# A minibinder for protein-disulfide isomerase, one substitution at a time

The target is a protein-disulfide isomerase: MSSKIDEAEIARLNQPVNERDHAQGQESAPVILVEYGDYECPYCGQAYPIVKSVQKNFGDKLRFIFRNFPITQAHPHAQHAAEAAEAAGVQGKFWEMHDYLYERQRELDENHLRQYASAVGLDIARFDDEMAKHIHAGRVHNDFMSGIRSGVNGTPTFYINDIRHDDSWNEETLVETIKQTIADQQRRHPITKGSKKIAGRNAQTPKRTHYRK

The starting design is a helical minibinder of 66 residues: KKSLDEIIDDLDAFFEKVYKENGKDFKKSFKVSKDILRNEKGWSEEAIHGYEILIEHYMLYKKKQE

The predicted pose of the binder on its target:
């Protein structure tokens, strides 16, 4: 279900961005960057400061969405870390916890997750209860399955205005792609931007995705 | 040509059948199902890896619902 499907057609985001997504940036931004990520994935850790820099570069022209894609076979703490981020989210601290988790990827055991919850100012009794009962596993599962349906086969995987980014996710390449997307949108009016399929520029080449995950 | 949702449903049904036929032993069934995909269906190791990610997540999620 992985690379053969990707090579057959341009992969597009299957689950549209919606109000339940964790987002940074204006709703009116011309470009929406979606990341499917895993808090224990070293490549996602490398991408984390790059995404911060890209967000700073584009300011109000970029809206960033993060969706959970824990790869539990390789990353024994990834599921619990994703649940911890969601538990923080229902207390209004998703992005604060998100930052702690990526900045401390080697310390994602249950004791450290609780320390981060305290550090970001969560109600700890609520956090502990929700983590013990796995209240947020359904949200994480829904994110994961939406990634599978969108063609995610590793982390990080990025979508720019619904089109999977198959090139390298280094800063230069992301910035160039986002600039082109903004330029294309300005030519066609904002409401027609990311829905038009443009062959060749966002080709489904797994080369860069395989090399940079 | 099947949609990704249909492929996912087919793989889930395939695993559940193997699971029931192998005494509901997850570890054994996981191995048997991968062997079938590799040896009978000709799946690449990359495709087998994608199957592993899906099925382990799906079964972990099911356990947490119990």
């Amino acid at each position: 279900m992985s690379s053969k499907i990707d090579e057959a057609e341009i992969a597009r985001l299957n689950q549209p961005v919606n109000e339940r997504d964790h987002a940074q940036g204006q709703e009116s931004a011309p470009v929406i960057l979606v990341e499917y990520g895993d808090y224990e994935c070293p490549y996602c850790g490398q991408a984390y400061p790059i995404v911060k820099s890209v967000q700073k570069n584009f300011g109000d022209k970029l809206r960033f969405i993060f969706r959970n894609f824990p790869i539990t076979q390789a990353h024994p703490h990834a599921q619990h870390a994703a649940e911890a981020a969601e538990a923080a989210g229902v207390q209004g601290k998703f992005w604060e916890m998100h930052d702690y988790l990526y900045e401390r990827q080697r310390e994602l055991d249950e004791n450290h997750l609780r320390q981060y919850a305290s550090a970001v100012g969560l109600d700890i009794a609520r956090f502990d209860d929700e983590m013990a009962k796995h209240i947020h596993a359904g949200r994480v599962h829904n994110d994961f399955m939406s990634g599978i349906r969108s063609g995610v086969n590793g982390t990080p995987t990025f979508y720019i205005n619904d089109i999977r980014h198959d090139d390298s996710w280094n800063e230069e390449t992301l910035v160039e792609t986002i600039k082109q997307t903004i330029a294309d949108q300005q030519r066609r009016h904002p409401i027609t931007k990311g829905s038009k399929k443009i062959a060749g520029r966002n080709a489904q080449t797994p080369k860069r995705t395989h090399y940079r995950k | 040509k099947k949609s990704l949702d249909e492929i996912i449903d087919d793989l889930d049904a395939f695993f559940e059948k193997v699971y029931k036929e192998n005494g509901k032993d997850f570890k054994k069934s996981f191995k048997v199902s991968k062997d079938i995909l590799r040896n009978e269906k000709g799946w690449s190791e990359e495709a087998i890896h994608g199957y592993e990610i899906l099925i382990e997540h799906y079964m972990l999620y099911k356990k947490k619902q119990e």

The site centres on a target helix carrying A137, G138, H141, F144, M145, I148 and R149. Around it lie the target's helical Q79 and E83 and its loop residues F69, I71, T72, Q73, H134 and N153. The binder meets this surface with its first and third helices.

All structures here are computed, as is every judgement of whether binding rises, falls or holds; nothing is measured. Each design makes one substitution in the reference, the best design so far, and only substitutions that improve on it are carried forward.

## The third helix

We begin with E to R at position 52, where the binder's glutamate just grazes target Q73. Relative to the reference, predicted binding is essentially unchanged. The arginine finds no lasting partner, which suggests that charge matters little here.

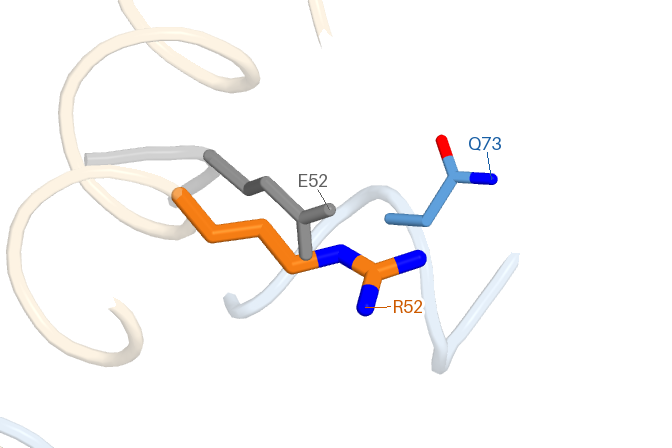
E to R at position 52 near target Q73, with the old side chain gray, the new one orange and target residues blue. The close-ups each come from a single predicted structure, whose polar contacts are dashed; the discussion ignores those that don't recur across predictions.

Further along comes Y to A at position 61. The tyrosine lies against target A137, G138 and H141. With this substitution, modelled binding goes down. The variant cannot be placed reliably on the target, but a methyl group presumably leaves bare the shallow patch that the ring covers.

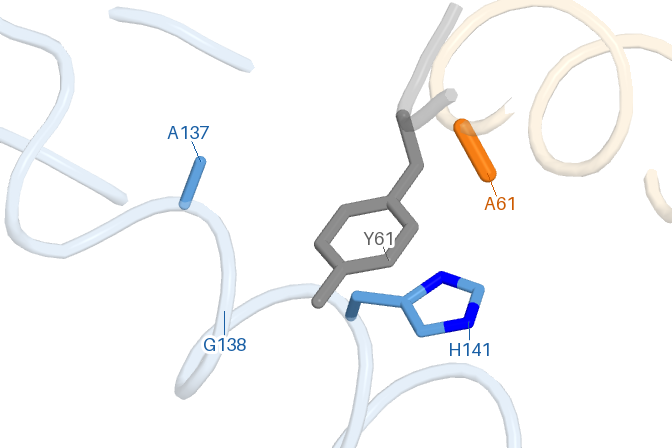
Y to A at position 61, with target A137, G138 and H141.

Y to N at position 61 exchanges the same ring for a small amide. Predicted affinity stands below that of the reference, again without a dependable bound structure. Since neither alanine nor asparagine will serve, the tyrosine's broad, flat surface is probably what counts.

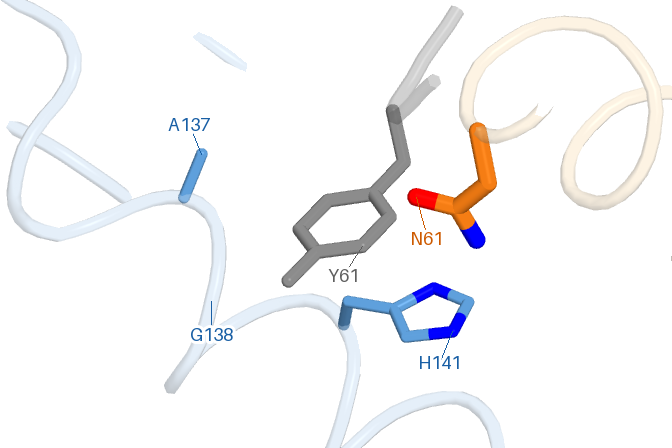
Y to N at position 61, with target A137, G138 and H141.

## The start of the first helix

The next design has L to I at position 4, where the leucine touches target I5 and R149. Carrying it, the binder is expected to bind better, and this design becomes the reference. The isoleucine keeps R149 and lets go of I5, so the contacts alone do not explain the gain.

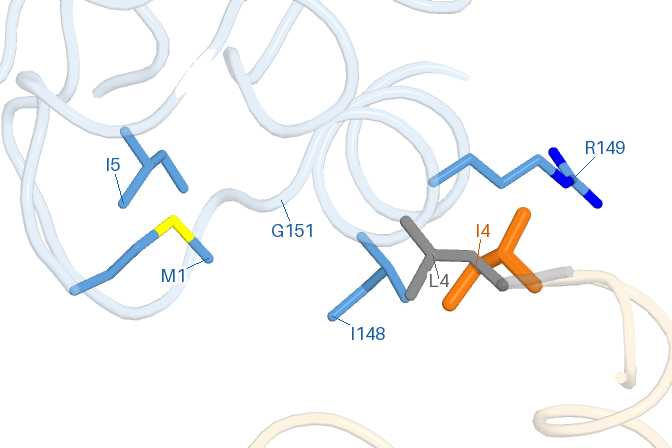
L to I at position 4, with target residues including I5, I148 and R149.

## Opposite target H141 and F144

Binder H57 hydrogen-bonds to target H141 and nestles against both that residue and target F144. For H to I at position 57, the prediction amounts to a large setback. No trustworthy binding arrangement emerges. Isoleucine has neither a ring nor a side chain able to hydrogen-bond, and either loss could be responsible.

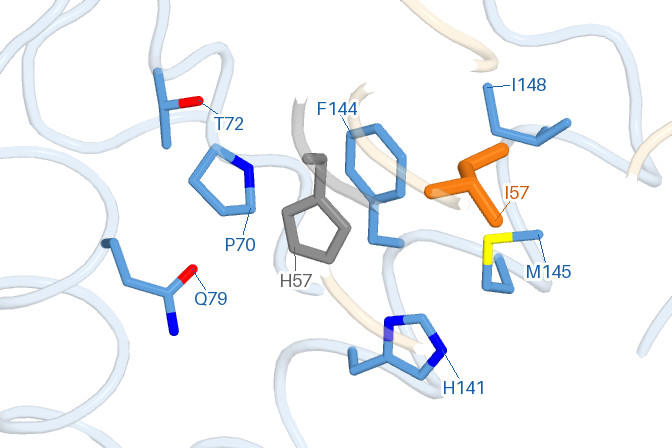
H to I at position 57, laid onto the earlier design's pose, with target residues including H141 and F144.

H to V at position 57 puts a smaller branched side chain opposite the same target rings. Computed binding deteriorates sharply against the reference, and the placement is again uncertain. That argues against isoleucine's bulk being the only trouble.

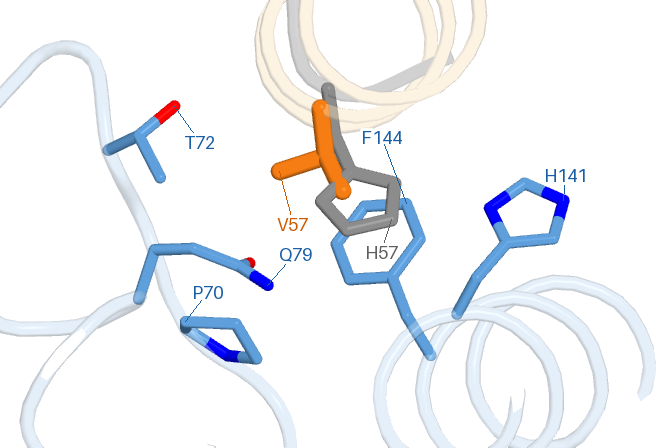
H to V at position 57, with target P70, T72, Q79, H141 and F144.

## Along the third helix, between target H134 and N153

Now take K to I at position 64. In the starting model the lysine forms a salt bridge with target E83 and a hydrogen bond to target H134, but in the reference it only brushes H134. Predicted binding goes up substantially, making this the new reference. The isoleucine settles against target Q79, H134 and A137; binder L60 also gains target Q79, while binder L54 loses target I148. A compact hydrophobic group seems to fit these partly polar surroundings better than a flexible, charged one.

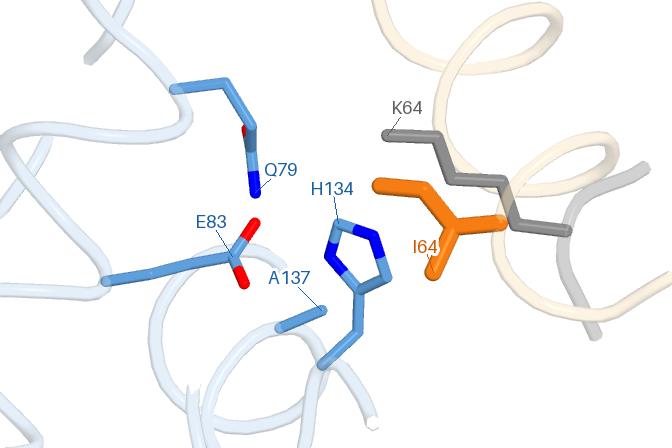
K to I at position 64, with target Q79, E83, H134 and A137.

At the helix's other end, E to K at position 46 reverses the charge of a residue in glancing contact with target N153. Expected affinity stands about level with the reference. The lysine touches N153 just as lightly, so neither side chain appears to contribute much.

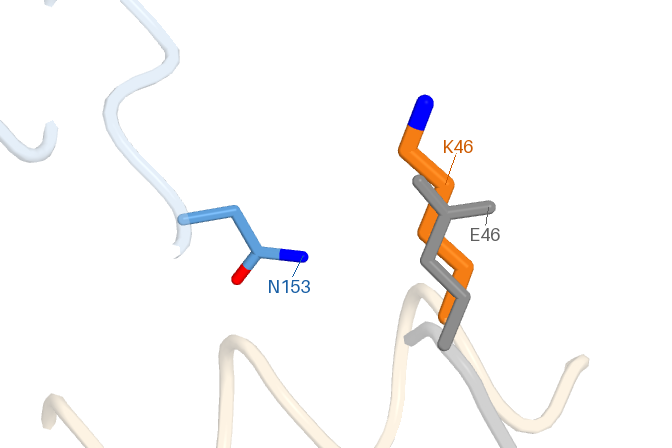
E to K at position 46, beside target N153.

L to I at position 54 moves the branch point of a side chain resting on target M145. With it, the binder is impaired in modelled binding. The isoleucine meets target I148 instead of M145. The two residues are similarly hydrophobic, so shape is the likely difference.

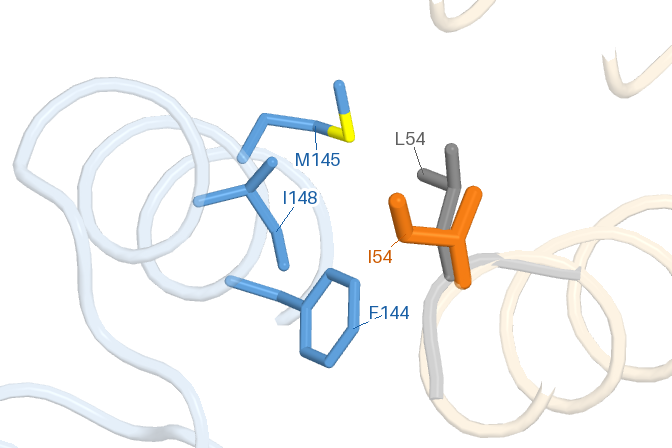
L to I at position 54, with target F144, M145 and I148.

I to T at position 64 alters the residue now seated against target Q79, H134 and A137. In sum, the prediction is a setback. Threonine retains only H134; it branches as isoleucine does, but is probably too short and polar to cover the patch.

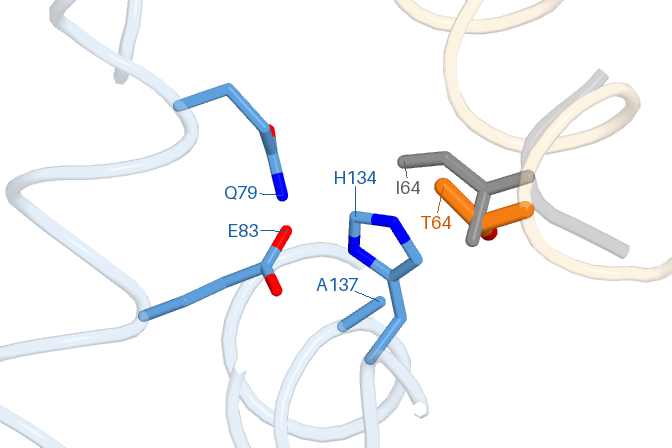
I to T at position 64, with target Q79, E83, H134 and A137.

I to Y at position 53 enlarges a side chain lying on the hydrophobic cluster of target F69, I71 and F144. Computed binding remains about the same. The tyrosine keeps F69 and I71 but trades F144 for target N153 and G154. The binder shifts, gaining a backbone hydrogen bond between its E46 and target N153 and losing the bond from its H49 to the N153 backbone. These changes may simply cancel.

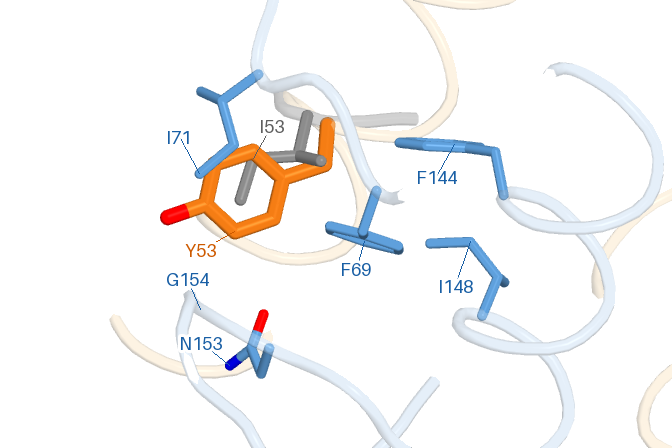
I to Y at position 53, with target residues including F69, I71, F144 and N153.

I to Q at position 64 offers a longer, polar side chain where isoleucine contacts target Q79, H134 and A137. Binding is predicted to go down. The binder moves, and the glutamine hydrogen-bonds to target E83 and H134 while packing only against H134. As with lysine and threonine, polar chemistry seems a poor exchange for snug nonpolar contact, perhaps because polar groups must first give up their water.

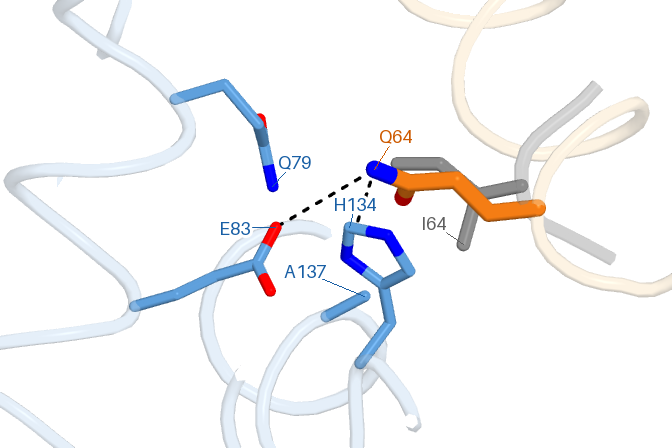
I to Q at position 64, with target Q79, E83, H134 and A137.

I to A at position 53 trims the side chain that spans target F69, I71 and F144. Modelled affinity falls below the reference, and alanine reaches only F69. The binder shifts and makes the same exchange of hydrogen bonds at target N153 as it does with tyrosine, which points to lost hydrophobic contact as the cost.

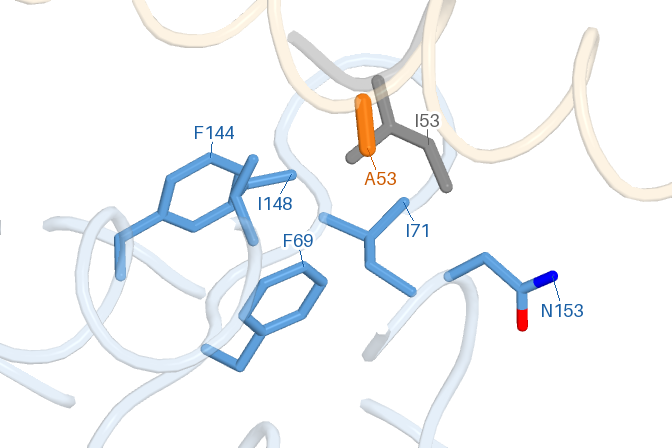
I to A at position 53, with target residues including F69, I71 and F144.

One turn away, H to E at position 49 replaces the histidine that hydrogen-bonds to the backbone of target N153. Carrying glutamate, the binder is expected to bind less well. The new side chain has no stable contact, and the binder repositions, bringing its L54 onto target I148. The missing hydrogen bond is a plausible cause, since a charged glutamate cannot donate one as histidine can.

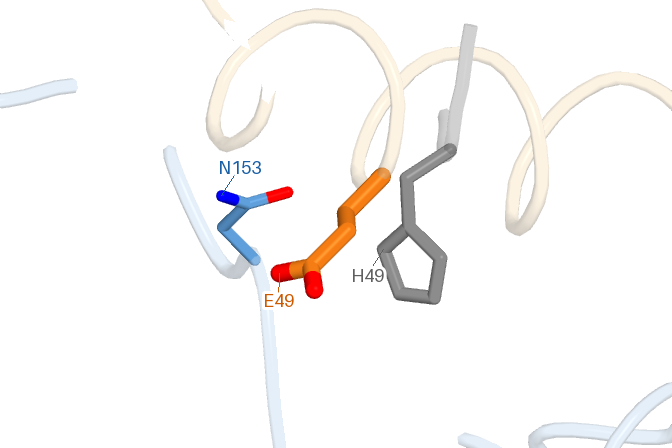
H to E at position 49, beside target N153.

Binder L60 sits against target T72 and Q79. L to Y at position 60 comes out as a predicted step backward. The tyrosine keeps only Q79, and binder I64 loses its own contact there, although binder H49 now leans on target N153. The larger ring may be disturbing its neighbour's fit.

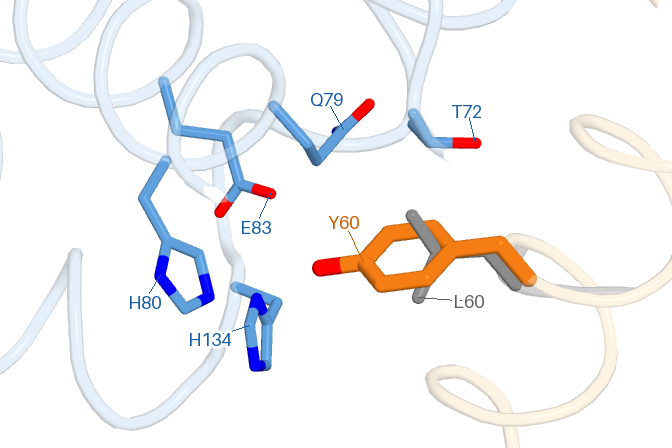
L to Y at position 60, with target residues including T72, Q79 and H134.

## The second helix

F to M at position 30 changes a residue with no persistent contact to the target. Relative to the reference, predicted binding improves, and the substitution is kept. Methionine does not engage the target either, but the binder shifts: its L11 meets target I5, its W43 meets target S3, and its S44 hydrogen-bonds to target D6. The effect looks indirect, possibly through repacking of the binder's helices.

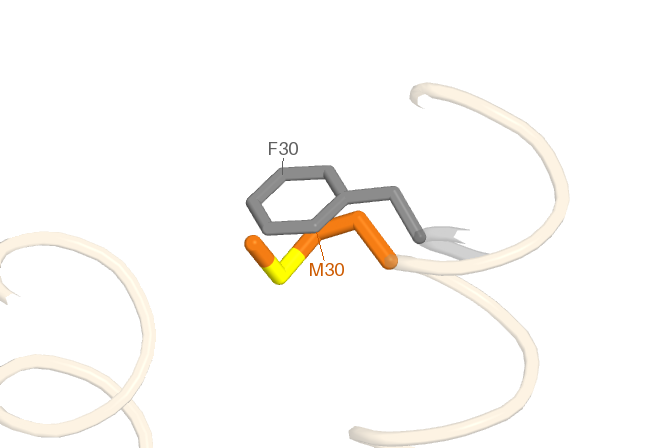
F to M at position 30, with no target residue near enough to draw.

## Facing the target's central helix

H to M at position 57 puts a flexible, unbranched side chain in place of the ring that engages target H141 and F144. Modelled binding goes down steeply. Methionine touches target P70 and F144 but abandons H141; binder I53 also loses target I71, and binder S44 its bond to target D6. Together with isoleucine and valine, this suggests that hydrophobicity cannot replace histidine's flat shape and hydrogen bond.

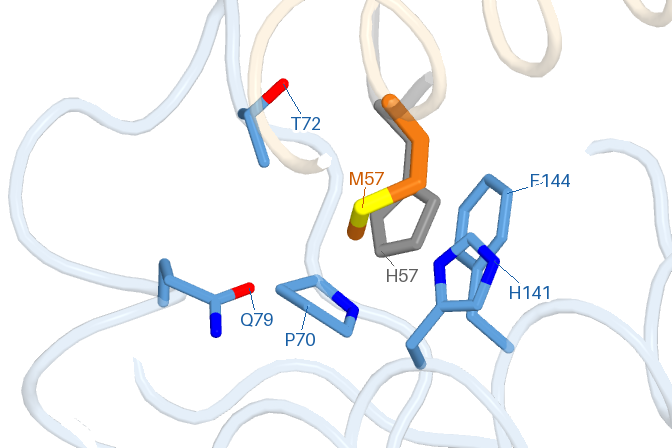
H to M at position 57, with target residues including P70, H141 and F144.

On the binder's first helix, D to Y at position 12 replaces an aspartate that has no regular partner on the target. Predicted affinity stands above that of the reference, so this design takes its place. The tyrosine only skims target M145, while binder I7, L11 and W43 lose their contacts with target K4, I5 and S3, respectively. The contacts offer no clear reason for the improvement.

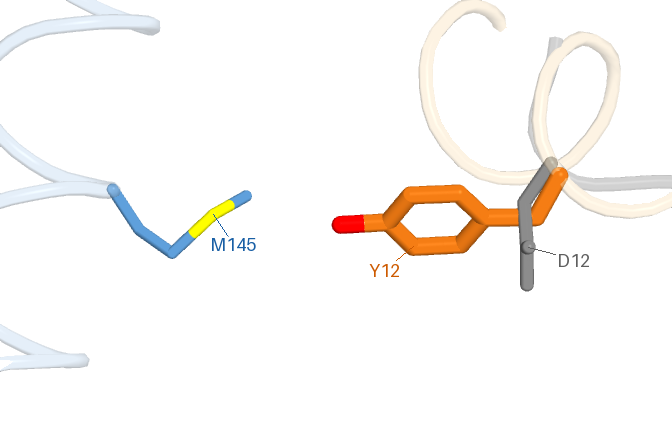
D to Y at position 12, near target M145.

## What this target asks of a binder

The best design of the series carries I4, Y12, M30 and I64: KKSIDEIIDDLYAFFEKVYKENGKDFKKSMKVSKDILRNEKGWSEEAIHGYEILIEHYMLYKKIQE

It is predicted to bind far better than the starting design, and its interface is modelled with confidence.

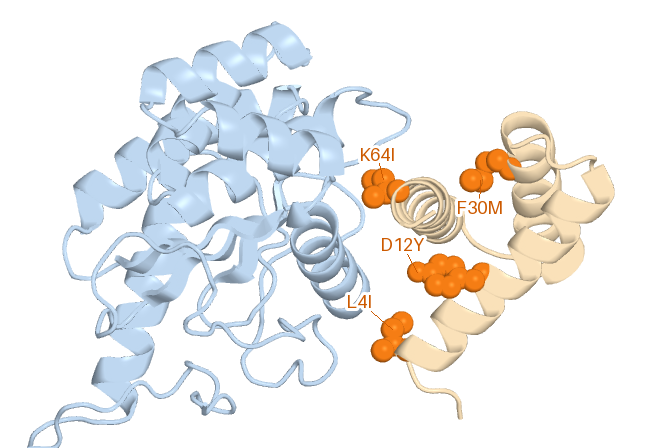
The whole final complex, with the target pale blue, the binder pale orange and side chains that differ from the start as orange spheres.

The predictions favor an interface carried mainly by the binder's third helix. Its most sensitive residue is H57, hydrogen-bonded to target H141 and lying against target F144. Position 61 does best with a broad ring over target A137 and G138, and position 64 with a compact hydrophobe such as isoleucine against target Q79, H134 and A137. Position 53 needs bulk beside target F69 and I71, which either isoleucine or tyrosine supplies. Leucine is preferred at 54 and 60, and histidine at 49, next to target N153.

On the first helix, the models favor isoleucine at 4 against target R149. Binder D5 forms a salt bridge with that arginine and binder I8 covers target M145 and I148, though neither is varied here. Tyrosine at 12 and methionine at 30 help for less obvious reasons.

The predictions argue against aliphatic or methionine replacements at 57, small residues at 53 or 61, polar or charged ones at 64, isoleucine at 54, tyrosine at 60 and glutamate at 49. Reversing the charge at 46 or 52 makes little computed difference.